Student: The target is the plasmid pRiA4b Orf3-like domain-containing protein: MKKGYKLIYQFKIMLLDITPLIWRRIQVPDIYTFWDLHVAIQDAMGWSDYHLHEFQVVDPKSDELVYIGLPIEDDFKEVLDSRKLRISDYLSIHNRKASYLYDFGDNWIHDILLEEVLGRDLSVKYPRCIAGERACPPEDVGGVMGYRDLVEAMKNKKHPDREDLIDWLGREYDPESFDRMQIHFDDPDERLKNTY

The starting binder is a nanobody: DVQLVESGGGLVQPGGSLRLSCAASGFTESIYLMGWFRQAPGKEREFIGAIIIFLDYTYYAVSEKGRFTISRDNSKNTLYLQMNSLRPEDTAVYYCAAREGSIYDLGNRDGFYWGQGTLVTVSS

Modelled complex:
Amino acid sequence: MKKGYKLIYQFKIMLLDITPLIWRRIQVPDIYTFWDLHVAIQDAMGWSDYHLHEFQVVDPKSDELVYIGLPIEDDFKEVLDSRKLRISDYLSIHNRKASYLYDFGDNWIHDILLEEVLGRDLSVKYPRCIAGERACPPEDVGGVMGYRDLVEAMKNKKHPDREDLIDWLGREYDPESFDRMQIHFDDPDERLKNTY
Amino acid sequence: DVQLVESGGGLVQPGGSLRLSCAASGFTESIYLMGWFRQAPGKEREFIGAIIIFLDYTYYAVSEKGRFTISRDNSKNTLYLQMNSLRPEDTAVYYCAAREGSIYDLGNRDGFYWGQGTLVTVSS
């Protein structure tokens, strides 16, 4: 749990390549690192954090595109460490946009828009999700193509893969389901300890 | 259903300028980048530059000469290529391209939508 902050960043998180749009609006402390933001996005969307992540953002000082995630030794691409960089060093009302990739195999790409910077409301626990629409695709469904196959199987009771997909998922999938009250945010410091 | 239509090509004298346009239609929210390529006679298609749409970030081929500028009209689905100080070696068919998804590697041309191309001839 982050402490000693006075400002809140409000983000809209929009999952690409799926129509109608799957999105969330979250509020996080301005002192968050990109690791902390990654954890909040995972929890707000409903992802399981089983895979690598990467942000793309234009560095406001250099005007160059930078990649922020978990560096891999001997990588041909420079990746800055998400655990060490504050979101406020890159994102502001003057530099509002980032891209967020989760799972390099399924290729789940999100547009991240900083909508507002707000004063902390002391009666509110942050982070929180304040709005959204539609259900997150299931983890490991096979990217956008696998998602489309799943949705088709849920619509058509005679679909040849329907029962296997329900058995795999453990439930029927409703692509329109969203309830922000079901969203629970992990402590990003605790998740980091359990990951490393 | 993505459709890209280039215009603005033609004959121009050395040292001249030309502005190419690419009108885009049928895009979904998933269009990640748009860019310009060219193909001179007898040569392979060569990358000029691109814009990452959501980030509004423009970048150019490493061999970029500083004479070409890519821009986009925020109120329209139109990509531009401003070409200045044109030389005979700039003679080529110029293509607009767009890619859905966030594939970073522009050397992989699979998954691009392509326009028909517009011919630019630079000659005395």

How does it sit?

Tutor: Nothing here is assayed; every structure and effect on binding is a model's prediction. Numbering runs sequentially along each chain. In the first binding loop, CDR1, Ser30 and Tyr32 hydrogen-bond to target Asp17 and Gln56, respectively. In CDR2, Phe54 lies against target Met14, Lys97, Ala98 and Asp111 through Leu113, with Leu55 alongside, while Tyr57 covers target Val58, Glu64 and Leu65. In CDR3, Ser102 rests on target Ile109. This is our first incumbent, the best design so far.

Student: Do p.Phe54Tyr and p.Gly101Asp strengthen the binder's hold?

Tutor: No, predicted binding gets far weaker. No reliable pose emerges, so explanations are tentative: the added hydroxyl may crowd Phe54's site, and Asp101 may repel target Asp17.

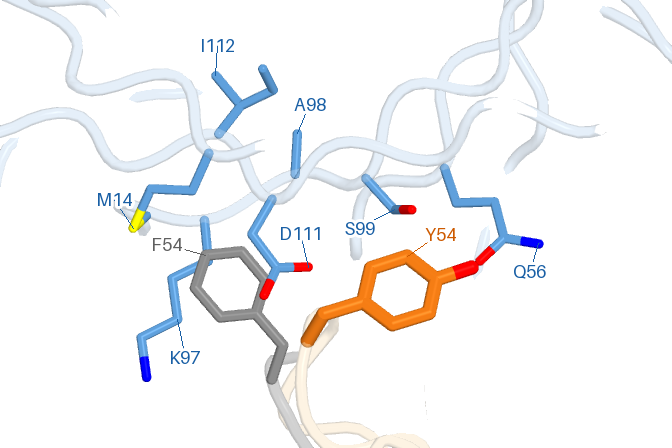
p.Phe54Tyr overlaid on the earlier pose, with the old side chain gray, the new orange, and target residues, including Lys97 and Asp111, blue. The close-ups each come from a single predicted structure, whose polar contacts are dashed; the discussion ignores those that don't recur across predictions.

Student: Is binding enhanced by p.Tyr32Gln with p.Tyr57Met?

Tutor: No, it is predicted to be greatly diminished. The binder's placement is uncertain; perhaps flexible side chains cannot replace the rings meeting target Gln56 and Leu65.

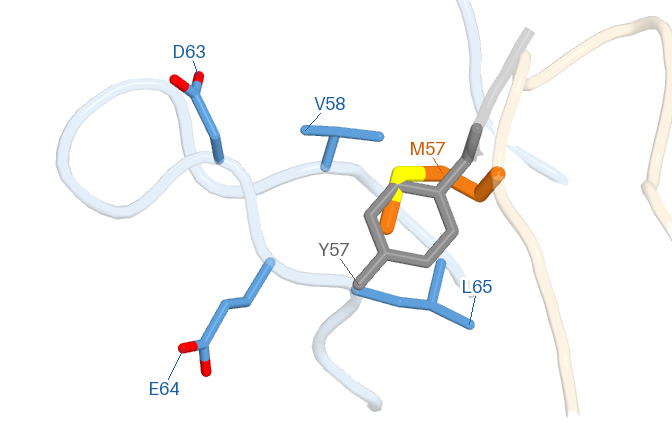
p.Tyr57Met near target Val58, Glu64 and Leu65.

Student: Claim: p.Tyr57Phe, p.Gly101Ile and p.Tyr104Leu together beat the incumbent. Agree or disagree?

Tutor: Disagree; modelled binding is far worse. Position 57 loses its hydroxyl, 101 gains bulk and 104 loses its ring, but without a dependable pose the cause stays open.

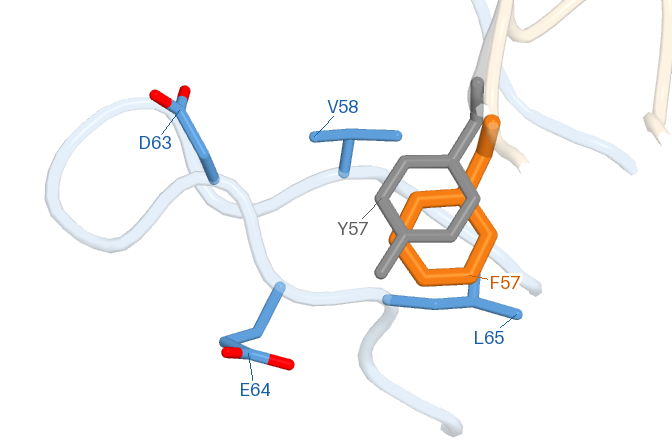
p.Tyr57Phe beside target Val58, Glu64 and Leu65.

Student: Is the design with p.Ser30Tyr and p.Gly101Arg worse than the incumbent?

Tutor: No, it is predicted to be better, and both replacements carry forward. Gly101 only grazes target Asp17, whereas Arg101 forms a salt bridge with it, pairing opposite charges. Position 30 trades target Asp17 for packing on Leu16, and binder Tyr32 moves its hydrogen bond to Asp17. Either replacement could be responsible.

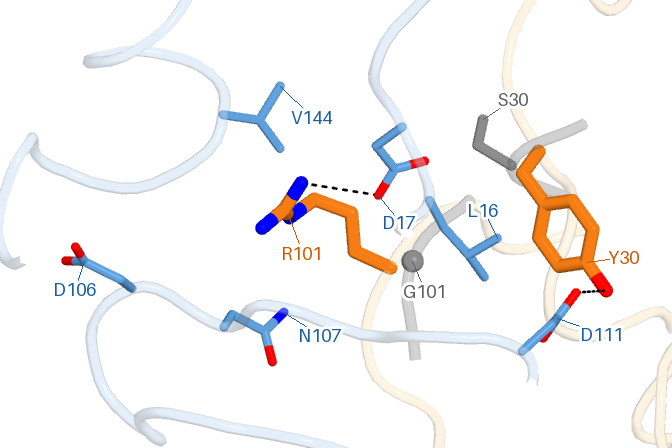
p.Ser30Tyr and p.Gly101Arg near target Leu16 and Asp17.

Student: Do p.Glu29Arg, p.Phe54Ile and p.Tyr104Ser tighten the hold?

Tutor: No, computed binding gets far weaker, with no trustworthy pose. In the incumbent, Glu29 pairs with target Arg148, Phe54 lies on target Lys97, and Tyr104 meets target Tyr67 and Leu101. Reversing the charge or removing either ring could hurt.

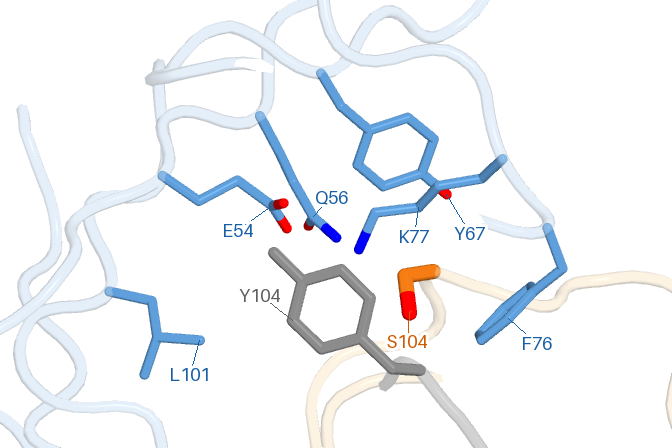
p.Tyr104Ser near target Gln56, Tyr67 and Leu101.

Student: Is binding enhanced by p.Tyr32Arg, p.Phe54Trp and p.Gly107Glu?

Tutor: Yes, the prediction is enhanced binding, making this the incumbent. Arg32 keeps contact with target Leu16 and exchanges the Asp17 hydrogen bond for a salt bridge to Asp111. The larger Trp54 reaches target Met14 and Leu113 and hydrogen-bonds to Ala98's backbone. These gains plausibly outweigh contacts lost by binder Glu29 and Tyr30. Glu107 makes no lasting contact.

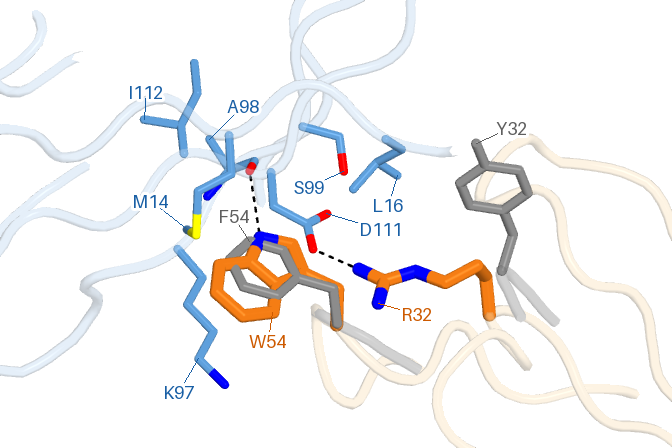
p.Phe54Trp and p.Tyr32Arg with target Met14, Leu16, Ala98 and Asp111.

Student: Claim: p.Arg32Tyr, p.Arg99Lys and p.Arg101Leu make a better binder. Agree?

Tutor: Disagree; predicted binding is far worse. Tyr32 merely brushes target Leu16, and Leu101 touches target Asp17 without complementing its charge. Losing both salt bridges is the likely cost, since binder position 99 has no stable contact either way.

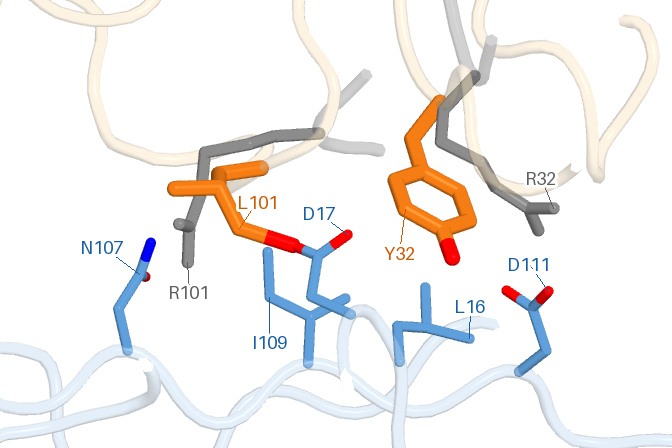
p.Arg101Leu and p.Arg32Tyr near target Leu16, Asp17 and Asp111.

Student: Is binding worse with p.Arg32His, p.Tyr57Arg and p.Tyr104Phe?

Tutor: Yes, far worse in the model. Phe104 packs more broadly than tyrosine, and Arg57 pairs with target Asp63. However, Tyr57's hydrogen bonds disappear, as do the bridges to target Asp111 and Asp17, which may outweigh those gains.

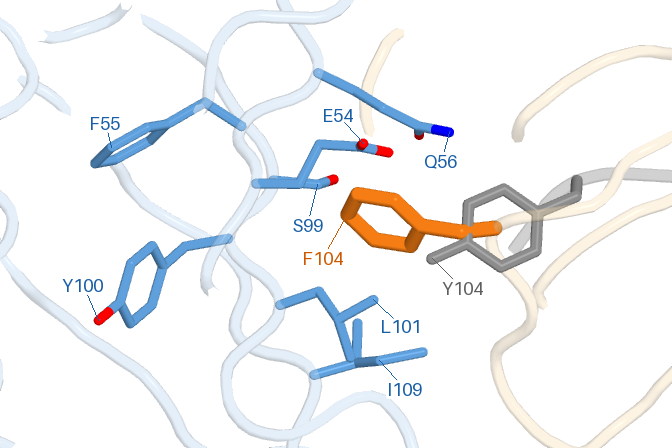
p.Tyr104Phe among target Glu54, Gln56 and Leu101.

Student: Do p.Trp54Ser, p.Tyr57Lys and p.Tyr104Leu strengthen binding?

Tutor: No, it is expected to get far weaker. No clear pose emerges, perhaps because the rings resting on target Met14, Val58 and Gln56 all vanish.

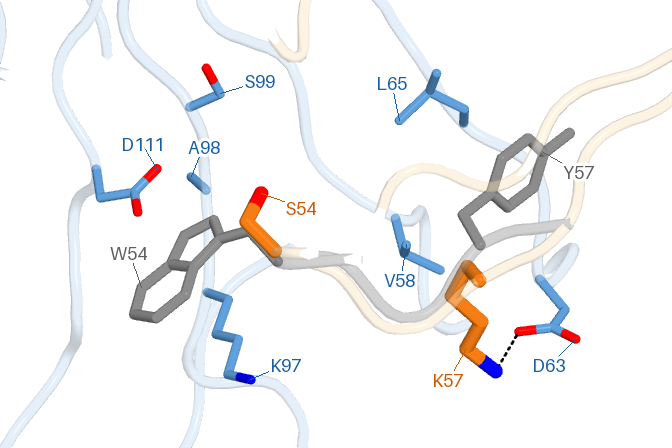
p.Trp54Ser and p.Tyr57Lys near target Val58, Leu65 and Lys97.

Student: Is binding enhanced by p.Ile52Phe, p.Tyr57Asn and p.Arg101Gln?

Tutor: No, predicted binding is diminished, and the pose shifts. Phe52 finds no steady partner, the shorter Asn57 retains only target Leu65, and neutral Gln101 cannot keep the salt bridge to target Asp17.

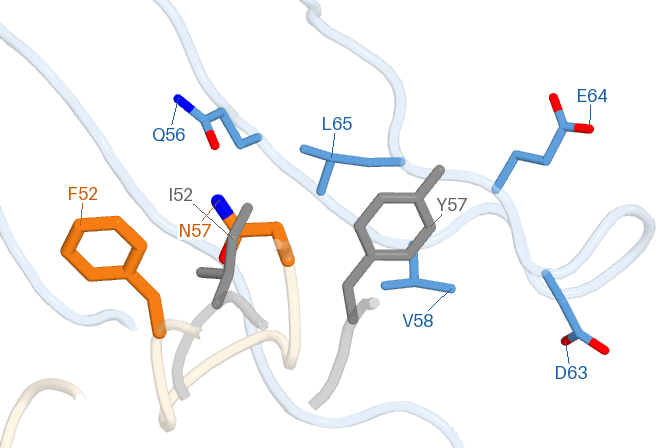
p.Tyr57Asn and p.Ile52Phe near target Val58 and Leu65.

Student: Claim: p.Arg32Glu, p.Ser102Ile and p.Tyr104Ile improve on the incumbent. Agree?

Tutor: Disagree; computed binding is worse. The binder shifts, and none of the new side chains holds a contact. Glu32 puts negative charge where arginine pairs with target Asp111, a probable mismatch.

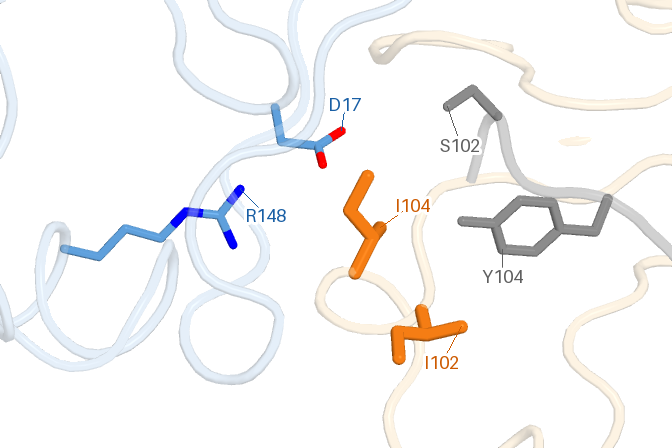
p.Tyr104Ile and p.Ser102Ile with target Asp17 and Arg148, the old binder overlaid on the new pose.

Student: Is the design with p.Arg32Asn, p.Trp54His and p.Tyr57His worse?

Tutor: Yes, it is predicted to be far worse and cannot be placed reliably. Asn32 lacks the charge for target Asp111, and the smaller histidines may cover CDR2's hydrophobic partners poorly.

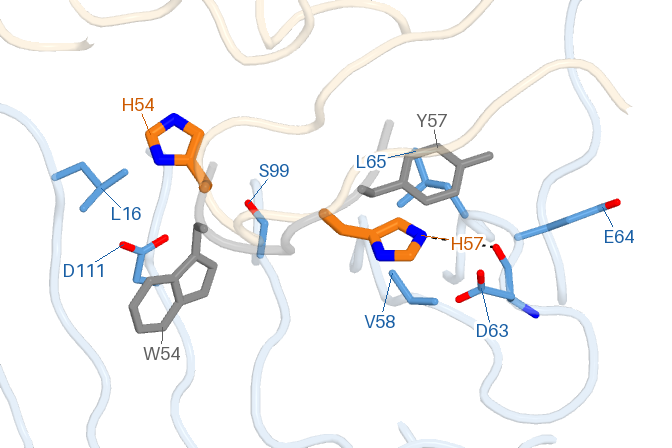
p.Trp54His and p.Tyr57His near target Val58, Leu65 and Asp111.

Student: Do p.Glu100Gly, p.Ile103His and p.Tyr104Phe strengthen the hold?

Tutor: Yes, predicted binding strengthens greatly, and all three carry forward. Where Tyr104 rests only on target Gln56, Phe104 nestles among target Glu54 through Gln56, Tyr67, Ser99 through Leu101, and Ile109. Its backbone hydrogen-bonds to Gln56 and Tyr67, and binder Leu106 gains target Leu65.

Shedding the hydroxyl may let the ring settle against these strands. Still, Phe104 also appears in an earlier losing design, and Gly100 and His103, though scarcely touching the target, may help reshape the loop.

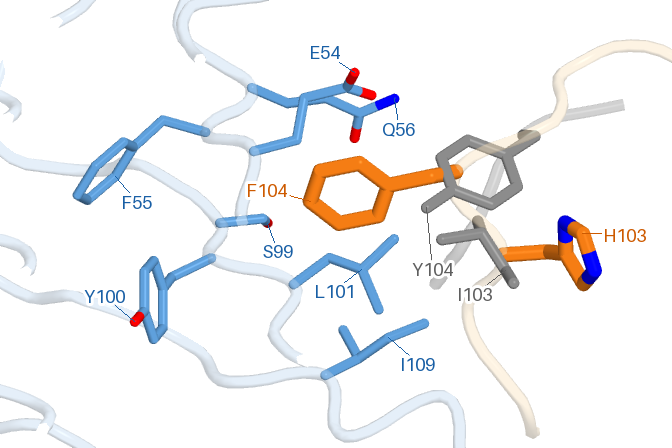
p.Tyr104Phe and p.Ile103His with target Gln56, Leu101 and Ile109.

Student: Is binding enhanced by p.Arg32Lys, p.Arg101Ser and p.Phe104Val?

Tutor: No, modelled binding is diminished. In a shifted pose, Lys32 pairs with target Asp17 instead of Asp111, Ser101 loses arginine's bridge, and little Val104 gives up nearly all the ring's packing.

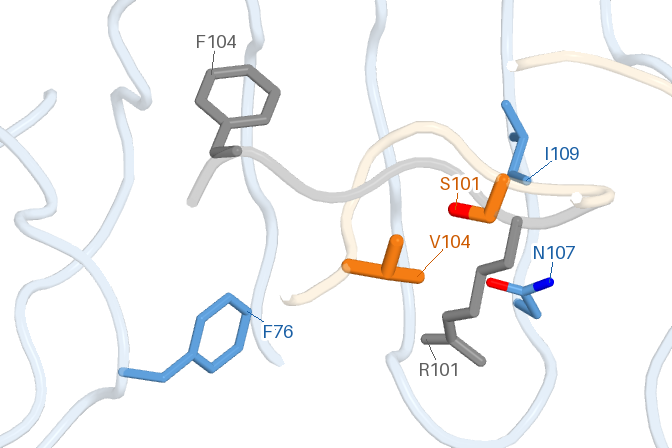
p.Phe104Val and p.Arg101Ser with target Phe76, Asn107 and Ile109, the old binder overlaid on the new pose.

Student: Claim: p.Arg32Tyr with p.Phe104Tyr binds better. Agree?

Tutor: Disagree; it is predicted to bind far worse. Tyr104 hydrogen-bonds to target Glu54 but loses its backbone bonds and much packing, suggesting the hydroxyl hinders seating. Tyr32 also forfeits the bridge to target Asp111, so the effects cannot be separated.

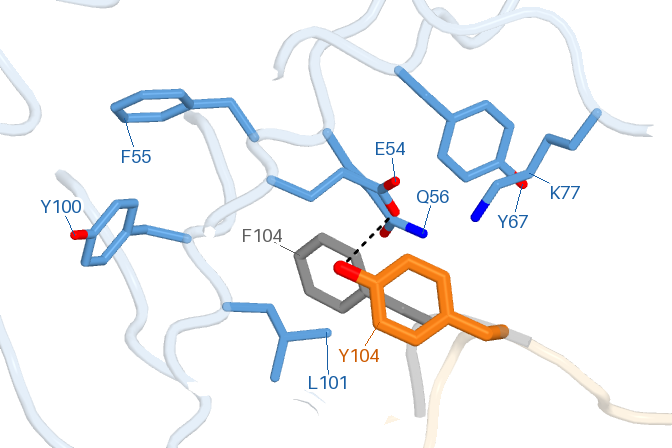
p.Phe104Tyr among target Glu54, Tyr67 and Leu101.

Student: Is binding worse with p.Tyr57Phe, p.Phe104Ile and p.Leu106Phe?

Tutor: Yes, far worse by prediction. Phe57 keeps its packing but lacks the hydroxyl for target Glu64, while Ile104 and Phe106 both lose steady contact. Hydrophobicity alone seems insufficient.

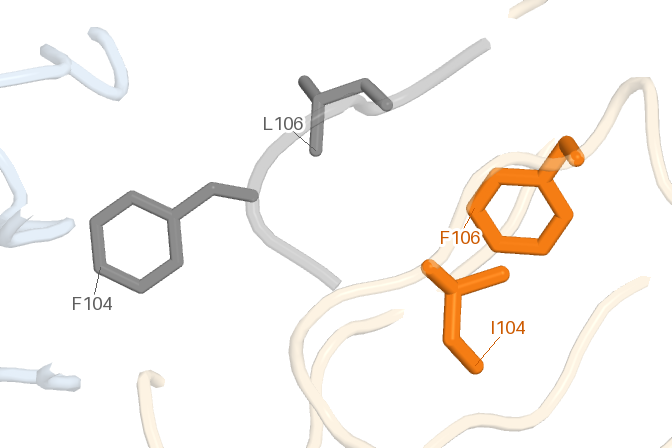
p.Phe104Ile and p.Leu106Phe, the old binder overlaid on the new pose, with no target residue near enough to draw.

Student: Which design is best overall?

Tutor: The incumbent, predicted to bind far better than the start: DVQLVESGGGLVQPGGSLRLSCAASGFTEYIRLMGWFRQAPGKEREFIGAIIIWLDYTYYAVSEKGRFTISRDNSKNTLYLQMNSLRPEDTAVYYCAARGRSHFDLENRDGFYWGQGTLVTVSS

It carries p.Ser30Tyr, p.Tyr32Arg, p.Phe54Trp, p.Glu100Gly, p.Gly101Arg, p.Ile103His, p.Tyr104Phe and p.Gly107Glu.

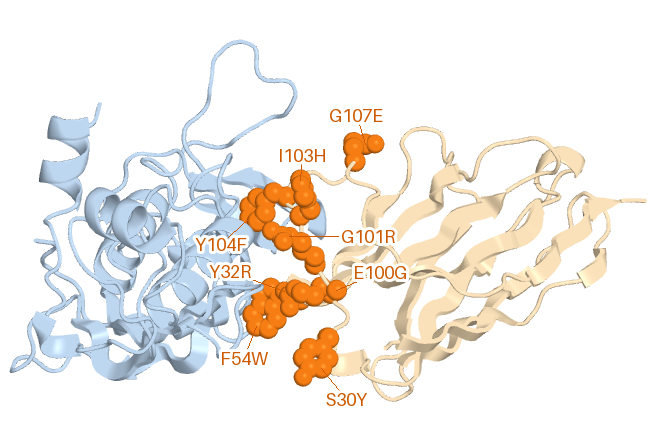
The final complex, target pale blue and binder pale orange, with side chains differing from the start as orange spheres.

Student: What does this target want from a binder?

Tutor: The predictions favor two positive charges and three aromatic side chains. Arg32 and Arg101 pair with target Asp111 and Asp17. Trp54 spans target Met14, Lys97 and Leu113; Tyr57 covers target Val58 and Leu65 while bonding to Glu64; and Phe104 fits among target Gln56, Tyr67 and Leu101. Binder Leu55, Ser102 and Leu106 add supporting packing.

Because replacements always come in groups, individual preferences are inferences. With that caution, the predictions argue against removing either arginine's charge, putting acids at those positions, swapping the rings for smaller or nonaromatic side chains, or restoring the hydroxyl at 104.